# Side-chain swaps in a nanobody against a HicA family toxin

The starting design was a 123-residue nanobody modelled against a HicA family toxin from a type II toxin-antitoxin system.

Target sequence: MSTSEFIEEVKKLGYKVRWSHKNVSKRKTKIQLFPSGKKQPIAWVFTNEMNSMRSLGVDNDLFELLVTYSLTPINQRGVT

Starting nanobody: QVQLQESGGGLVQAGGSLRLTCALSERSFGVLVLGWFRQPPGKEREFVASLSRRRGSTHYTDSVKGRFTISRDNAENTLYLQMNSLKTEDTAVYYCAAIGPKYGDVYSFLRYWGQGTQVTVSS

Predicted complex (target, then binder):
């Protein structure tokens, strides 16, 4: 699952996405997921780390997407 | 609790085929993603394939695409890995895994491993 594919699928579920760039190194990028109309994220993943996700009681459909993306090898996630 | 048991490993010539089987214990409630991982000799365990239970989507590491197929039976108690066109670099201990929110956080991916099955591909 590429990063663009992941974003597309989470948007289909009704979530907004924000890129959060905390850059001590140029490749540490976080994708934050927001329920519609909320200012607090419910989940996030790092695009450049495997097995790196966090969630705050997400539903099963979003959980499957988060896990699938987190298991995807970095070089298969597409150009960032 | 989910218990996992792999079988179907063995010695095979390069270009050959094997089908690995993963038996899930009595009930796998809360499992959302099923997967195969492998540990080559002297290397760390690496991702091979995954199957999303609700979405039905499959994903593969690039080195096995077009050669390996992950699937499950209708009862959802058995996971398969069909391995075709085997190469010597596919030699590893193969593990199945079961992942769901009921079984923890980020590290839950690695909590429910089987014992592994050895696959050895000779040239």
């Amino acid at each position: 699952m590429s990063t663009s594919e992941f974003i597309e699928e989470v948007k289909k579920l009704g979530y907004k996405v924000r890129w959060s760039h905390k850059n001590v190194s140029k490749r540490k990028t976080k994708i934050q997921l927001f329920p519609s109309g909320k200012k607090q994220p419910i989940a996030w993943v790092f695009t450049n780390e495997m097995n790196s996700m966090r969630s705050l009681g997400v539903d099963n459909d979003l959980f499957e997407l988060l896990v699938t993306y987190s298991l995807t090898p970095i070089n298969q996630r597409g150009v960032t | 609790q989910v218990q996992l048991q792999e079988s179907g490993g063995g010695l095979v010539q390069a270009g050959g085929s094997l089908r690995l089987t993963c038996a899930l214990s009595e009930r796998s409630f809360g499992v959302l993603v099923l997967g195969w991982f492998r540990q080559p000799p002297g290397k760390e365990r690496e991702f091979v394939a995954s199957l999303s239970r609700r979405r039905g989507s499959t994903h593969y590491t690039d080195s096995v695409k077009g050669r390996f197929t992950i699937s499950r039976d209708n009862a959802e108690n058995t996971l398969y890995l069909q391995m075709n066109s085997l190469k010597t670099e596919d030699t590893a201990v193969y593990y199945c895994a079961a992942i769901g929110p009921k079984y923890g956080d980020v590290y839950s991916f690695l909590r429910y491993w089987g014992q592994g099955t050895q696959v050895t591909v000779s040239s």

The binder sat mainly on the target helix running from Asn60 to Leu71. In CDR2, its Arg53, Arg54 and Arg55 made backbone hydrogen bonds to target Glu64, while the latter two formed salt bridges with target Asp61 and Glu9, respectively. CDR1 packed on the same helix, CDR3 reached target Asn51, Met53 and Val67, and the framework met target Leu71, Pro73 and Gln76.

Every structure and binding outcome here was computed, not measured. Numbering is sequential along each chain rather than by an antibody scheme. All swaps were in the binder, and each trial was compared with the best design so far, called the reference.

## Trial 1: S52T

Given S52T, the model expected improved binding, and this became the reference. In CDR2, Ser52 had hydrogen-bonded to target Thr68, whereas Thr52 packed on target Glu64. Threonine adds a methyl group, which may have filled the space beside the helix more snugly.

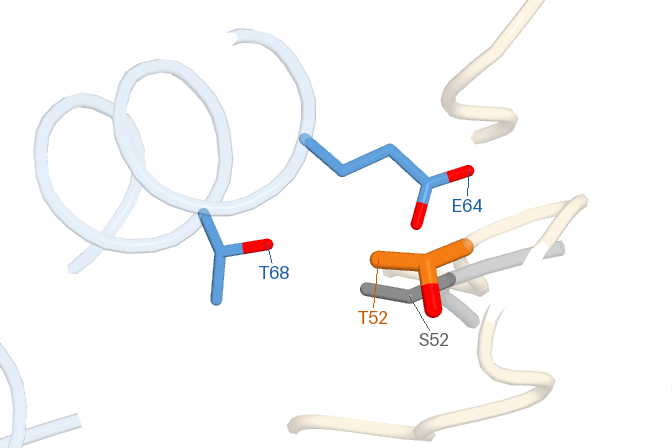
S52T near target Glu64 and Thr68, with the old side chain gray, the new one orange and target residues blue. Dashes in these pictures mark polar contacts in a single prediction; a bond that most other predictions lack is treated as absent in the text.

## Trial 2: L32N and T52G

With L32N and T52G, predicted binding ended up far worse, and no reliable pose emerged. Leu32 in CDR1 had packed on target Asn60 and Phe63, and Thr52 on target Glu64. Glycine removed a side chain and asparagine replaced a hydrophobic one, but their effects could not be separated.

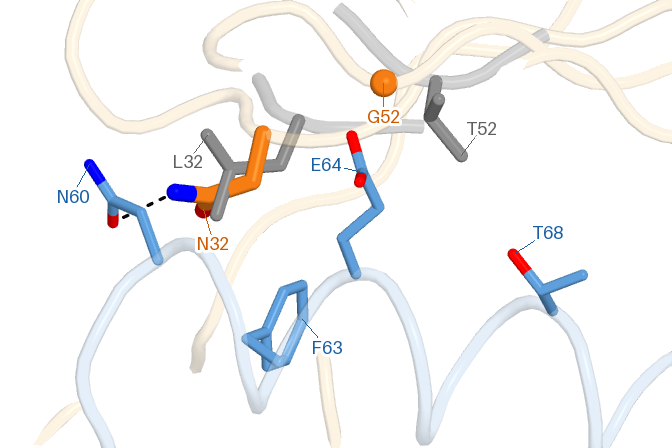
L32N and T52G beside target Asn60, Phe63, Glu64 and Thr68.

## Trial 3: L32F, G100D, D105P and Y107W

Binding after L32F, G100D, D105P and Y107W was predicted to fall sharply, and the model could not place the binder confidently. In the reference, CDR3's Asp105 and Tyr107 both packed on target Arg54, with Asp105 also forming a salt bridge. Proline could not keep that charge pairing, though added bulk at binder positions 32 and 100, near target Phe63, may also have hurt.

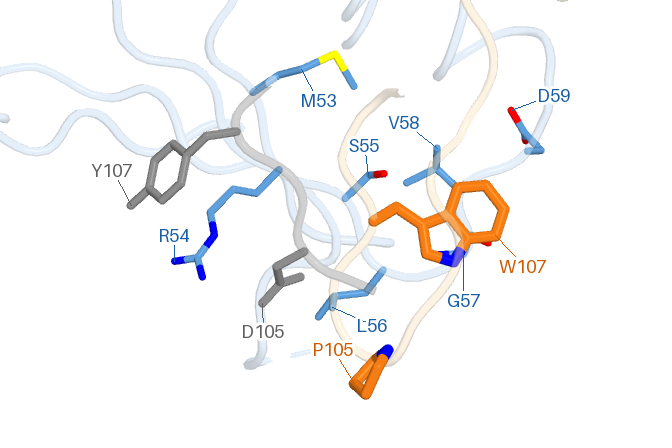
Y107W and D105P laid onto the earlier pose, beside target Met53 through Asp59.

## Trial 4: T52K

T52K alone greatly worsened predicted affinity and left no dependable pose. Thr52 had rested against target Glu64. A lysine near a glutamate sounds attractive, but this spot probably suited a compact side chain better than a long, charged one.

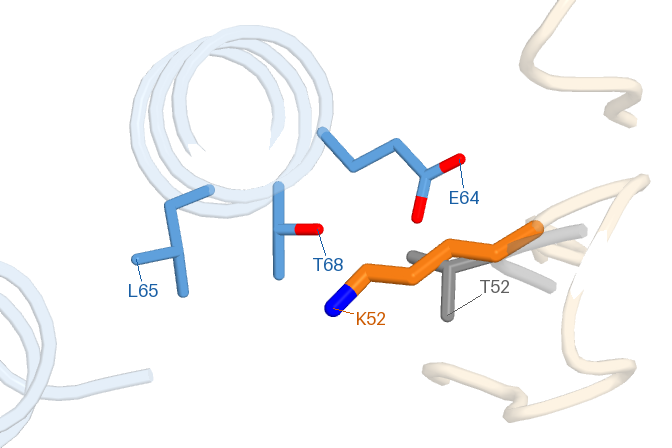
T52K near target Glu64, Leu65 and Thr68.

## Trial 5: S50Y and V106Q

According to the model, S50Y with V106Q greatly decreased binding, leaving the pose uncertain. Ser50 in CDR2 had only grazed target Leu71, and Val106 in CDR3 had brushed target Met53 and Arg54. Such light contacts explained little, although both replacements were larger and might have crowded the interface.

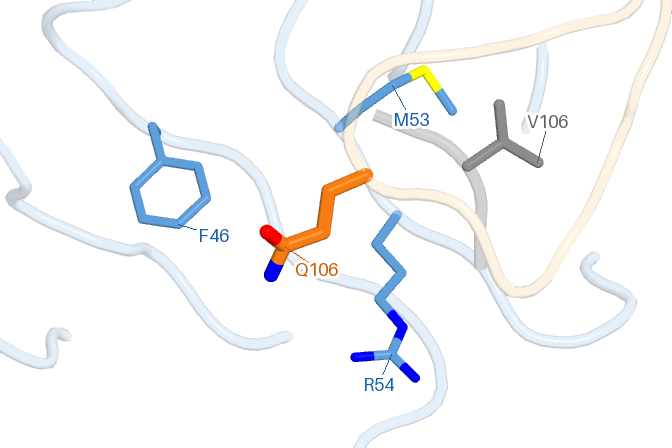
V106Q near target Phe46, Met53 and Arg54.

## Trial 6: R55F

Given R55F, the model expected much weaker binding and settled on no convincing pose. Binder Arg55 had formed a salt bridge with target Glu9 and a backbone hydrogen bond to target Glu64. A neutral, rigid ring cannot pair with a carboxylate, so this acidic patch seemed to need arginine's charge, its reach, or both.

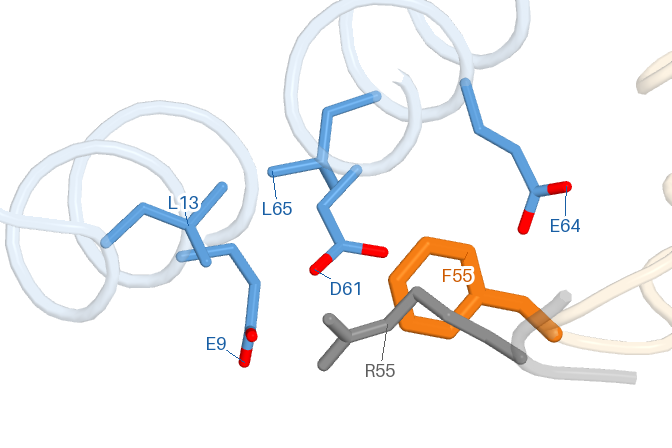
R55F among target Glu9, Leu13, Asp61, Glu64 and Leu65.

## Trial 7: R53L and P101Q

With R53L and P101Q, the binder ended up with better predicted binding and became the reference. Leu53 kept the hydrogen bond to target Glu64, which came from the backbone and needed no arginine. In CDR3, Gln101 preserved proline's packing on target Phe63 and added hydrogen bonds to target Asn60 and the Val58 backbone. Binder Arg111 also gained one to target Asn51. The glutamine amide was a plausible source of the gain, but neither swap was tested alone.

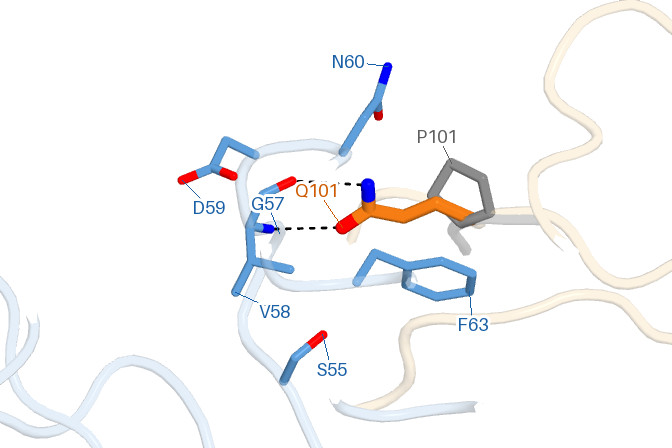
P101Q near target Gly57, Val58, Asn60 and Phe63.

## Trial 8: R55V, Y103H, F109V and R111V

Modelled binding after R55V, Y103H, F109V and R111V was greatly reduced, with no trustworthy pose. The swaps removed the side chains behind Arg55's salt bridge to target Glu9, Phe109's packing on target Phe63 and Arg111's hydrogen bond to target Asn51. Tyr103 had only skimmed target Asn60. Losing Arg55 was a reasonable suspect after trial 6.

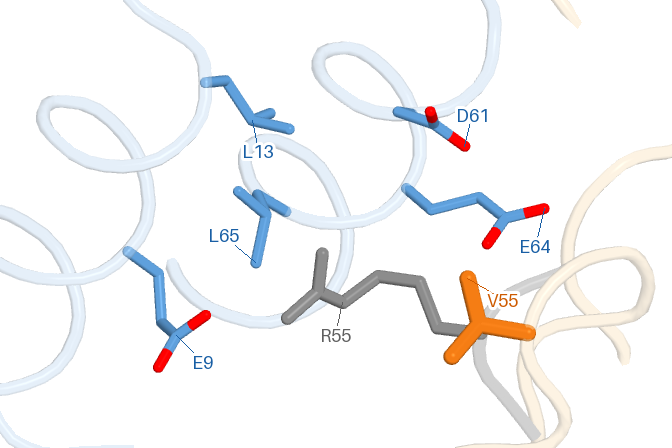
R55V among target Glu9, Asp61, Glu64 and Leu65.

## Trial 9: I99P and S108T

I99P with S108T, both in CDR3, made predicted affinity far worse and shifted the pose. Ile99 had packed on target Phe63 and Val67, but proline kept only Phe63. Binder position 108 made no stable contact either way. Binder Gln101 lost its contacts, while neighbouring Lys102 hydrogen-bonded to target Ser55, Val58 and Asn60. Proline's constrained backbone may have rearranged the loop.

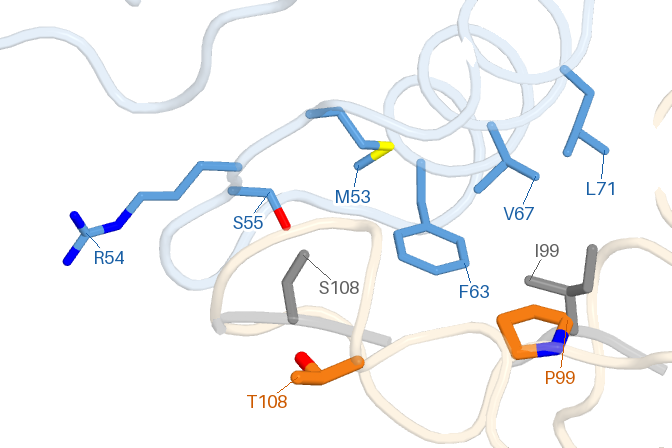
I99P and S108T with target Met53, Phe63, Val67 and Leu71.

## Trial 10: L32N, R54H, S108G and F109P

According to the model, L32N, R54H, S108G and F109P together increased binding, and all were carried into the new reference. Asn32 hydrogen-bonded to target Asn60, where leucine had only packed, and lay against target Phe63 and Glu64. His54 replaced a salt bridge to target Asp61 with a hydrogen bond, while binder Arg55 gained a salt bridge to that aspartate.

In CDR3, Pro109 packed on target Met53 as well as Phe63, and Gly108 lightly touched the target. Some contacts were lost, including the hydrogen bond from binder Gln101 to target Asn60. No single swap could be credited, but the loss in trial 2 evidently had not ruled out Asn32.

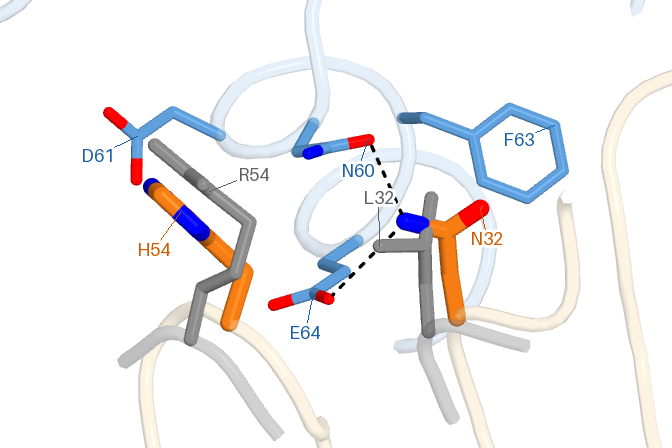
R54H and L32N beside target Asn60, Asp61, Phe63 and Glu64.

## Trial 11: S50T, T52V, G100D and V106I

Given S50T, T52V, G100D and V106I, the model expected far poorer binding and offered no reliable pose. Thr52 had packed on target Glu64 and Val106 on target Trp44 and Leu56, while Ser50 had no consistent contact. Three swaps were conservative, whereas G100D put a charge near target Phe63 and could have restricted the loop. The cause remained unresolved.

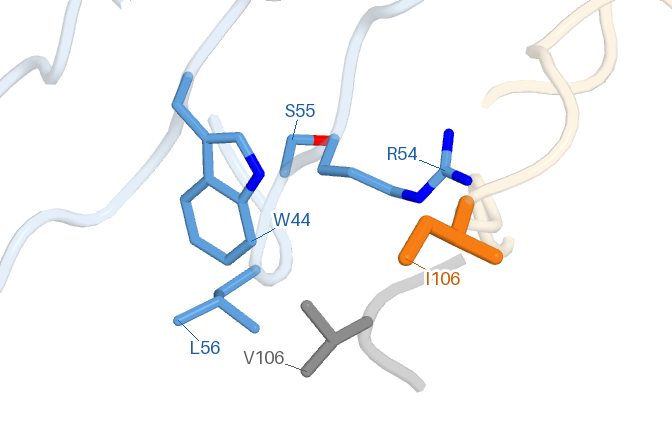
V106I laid onto the earlier pose, near target Trp44, Arg54, Ser55 and Leu56.

## Trial 12: D105G

With D105G, predicted binding ended up about the same, so the reference stayed. By now Asp105 only brushed target Ser55 and Leu56, and glycine did likewise while also grazing target Gly57. The carboxylate apparently contributed little in this design.

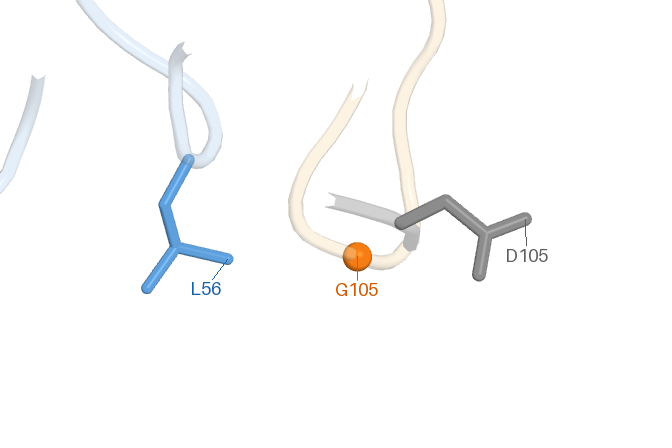
D105G near target Leu56.

## Trial 13: T52K and H54F

Binding after T52K and H54F was predicted to be much weaker. Lys52 still packed on target Glu64, but Phe54 kept only its packing on target Asn60, losing histidine's hydrogen bonds to target Asp61 and Glu64. Binder Arg55 also stopped packing on target Glu64 and Leu65. Phenylalanine has no ring nitrogen for hydrogen bonding, but T52K had already been costly alone, so its partner's share was unclear.

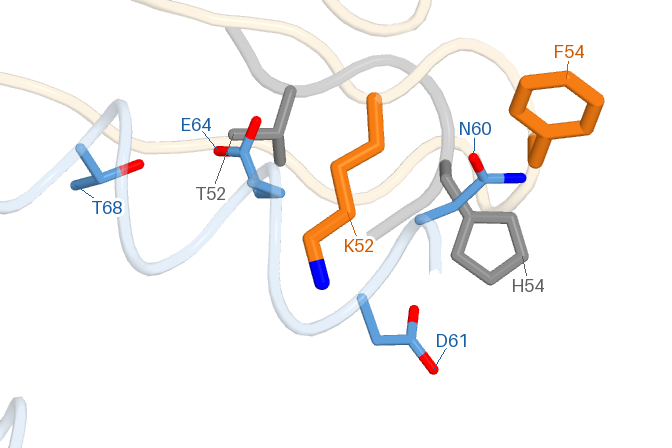
H54F and T52K beside target Asn60, Asp61, Glu64 and Thr68.

## Trial 14: R111F

R111F roughly maintained predicted affinity and was not kept. The ring packed on target Asn51, as arginine had, and reached target Leu71. Binder Asp105 gained a salt bridge with target Arg54, but binder Gln101 lost its contacts with target Gly57 and Val58. The gains and losses may have cancelled.

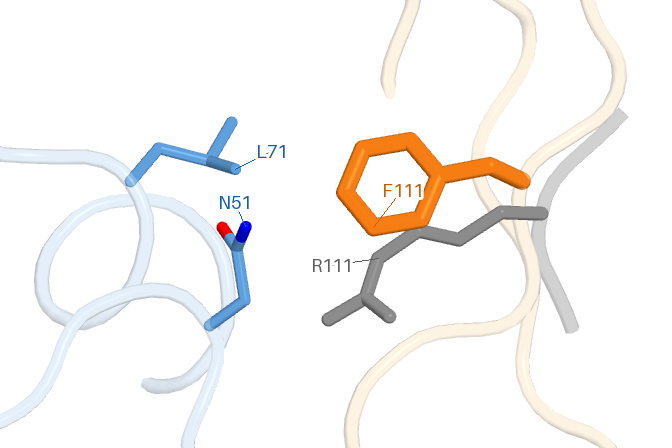
R111F near target Asn51 and Leu71.

## Trial 15: Y103T and D105N

According to the model, Y103T with D105N left binding essentially unaffected, and the reference stood. Binder position 103 had no lasting target contact before or after, and Asn105 lost only faint contacts with target Ser55 and Leu56. This stretch of CDR3 appeared peripheral.

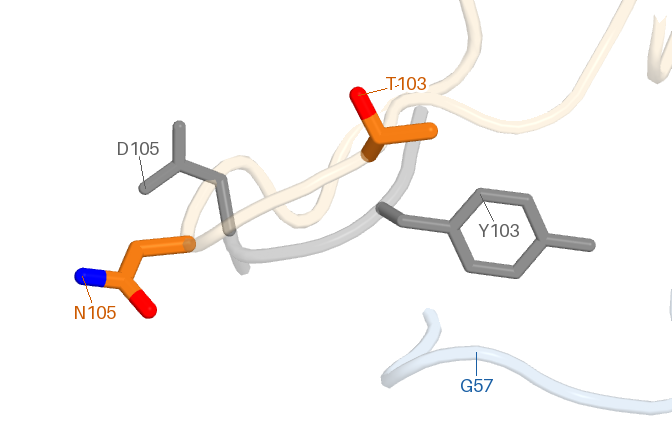
D105N and Y103T near target Gly57.

## Trial 16: V33N, T52H, R55I and G100E

Given V33N, T52H, R55I and G100E, the model expected a large drop in binding and could not settle on a pose. Val33 had packed on target Glu64 and Val67, Thr52 on Glu64, and Gly100 had grazed target Phe63. Isoleucine could not reproduce Arg55's salt bridges to target Glu9 and Asp61. With so much of the helix-facing surface altered, blame could not be assigned.

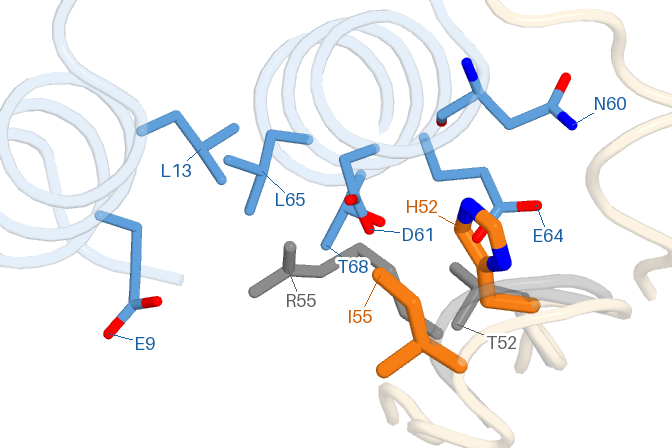
R55I and T52H laid onto the earlier pose, near target Glu9, Asp61, Glu64, Leu65 and Thr68.

## Trial 17: N32Y and R55K

With N32Y and R55K, predicted binding ended up worse. Tyr32 kept the hydrogen bond to target Asn60 and the packing on target Phe63 and Glu64. Lys55 retained the salt bridge to target Glu9, but lost the one to Asp61 and its packing along the helix. Arginine's broad guanidinium may have spanned both acids better than lysine's single amine, though the tyrosine could also have contributed.

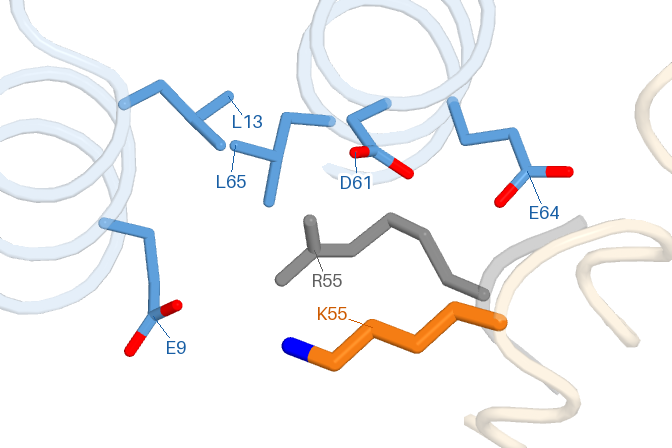
R55K among target Glu9, Asp61, Glu64 and Leu65.

## Trial 18: Y103L

Modelled binding after Y103L was about unchanged, and the swap was not adopted. Neither side chain held a steady contact with the target, which fitted the tolerance seen in trial 15.

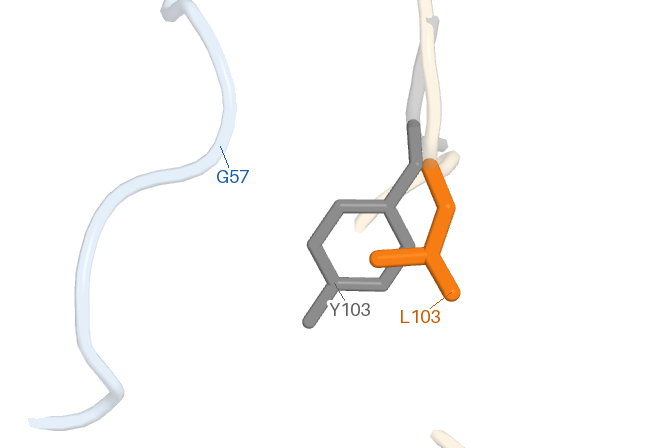
Y103L near target Gly57.

## Trial 19: T52L, R55M, G100I and Q101K

T52L, R55M, G100I and Q101K together greatly worsened predicted affinity. Leu52 extended its packing from target Glu64 to Leu65, Ile100 still only grazed target Phe63, and Lys101 kept the hydrogen bond to the target Val58 backbone while adding one to Asn60. Met55 packed on target Asp61 and Leu65 but formed no salt bridges. That lost charge pairing was a plausible cause, though it was not isolated.

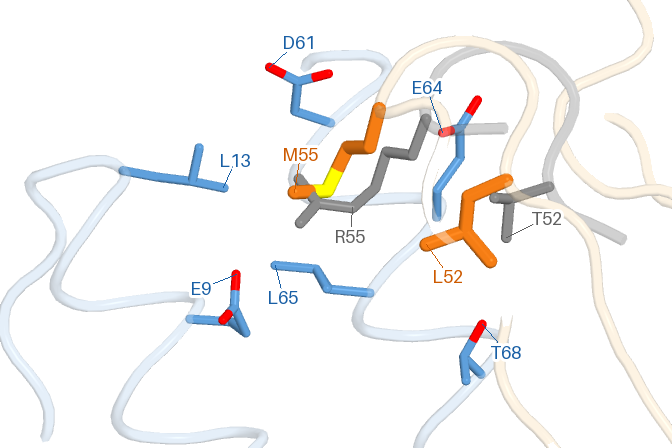
R55M and T52L near target Glu9, Asp61, Glu64, Leu65 and Thr68.

## The final design

The best design came from trial 10 and was predicted to bind far better than the start, with a confidently modelled interface. It carried L32N, S52T, R53L, R54H, P101Q, S108G and F109P.

Final nanobody: QVQLQESGGGLVQAGGSLRLTCALSERSFGVNVLGWFRQPPGKEREFVASLTLHRGSTHYTDSVKGRFTISRDNAENTLYLQMNSLKTEDTAVYYCAAIGQKYGDVYGPLRYWGQGTQVTVSS

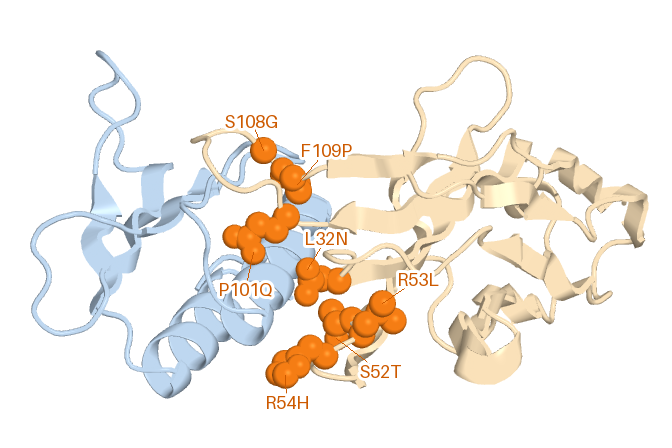
The final complex, with the target pale blue, the binder pale orange and the changed side chains as orange spheres.

## What this target wants from a binder

The predictions favored a CDR2 fitted closely to the target's acidic patch. Binder positions 53 to 55 made backbone hydrogen bonds to target Glu64, Arg55 paired with target Glu9 and Asp61, and compact Thr52 packed alongside. Positions 52 and 55 gave the clearest evidence, since each was tested by single swaps.

Around that core, the favored combination put hydrogen-bonding side chains on polar partners: binder Asn32 on target Asn60, His54 on target Asp61, and Gln101 on the target Val58 backbone. Nonpolar Val33, Ile99, Val106 and Pro109 of the binder covered target Val67, Leu71, Trp44, Leu56, Met53 and Phe63. Framework Phe37 and Phe47 added packing on target Leu71, while Thr61 and Asp62 held target Gln76. Binder positions 103, 105 and 111 tolerated change in this design without predicted gain.

The predictions argued against replacing binder Arg55, especially with a neutral residue, and against lysine at position 52. Other large residues at 52, proline at 99 and any side chain at Gly100 also deserved caution, although those appeared only alongside other swaps.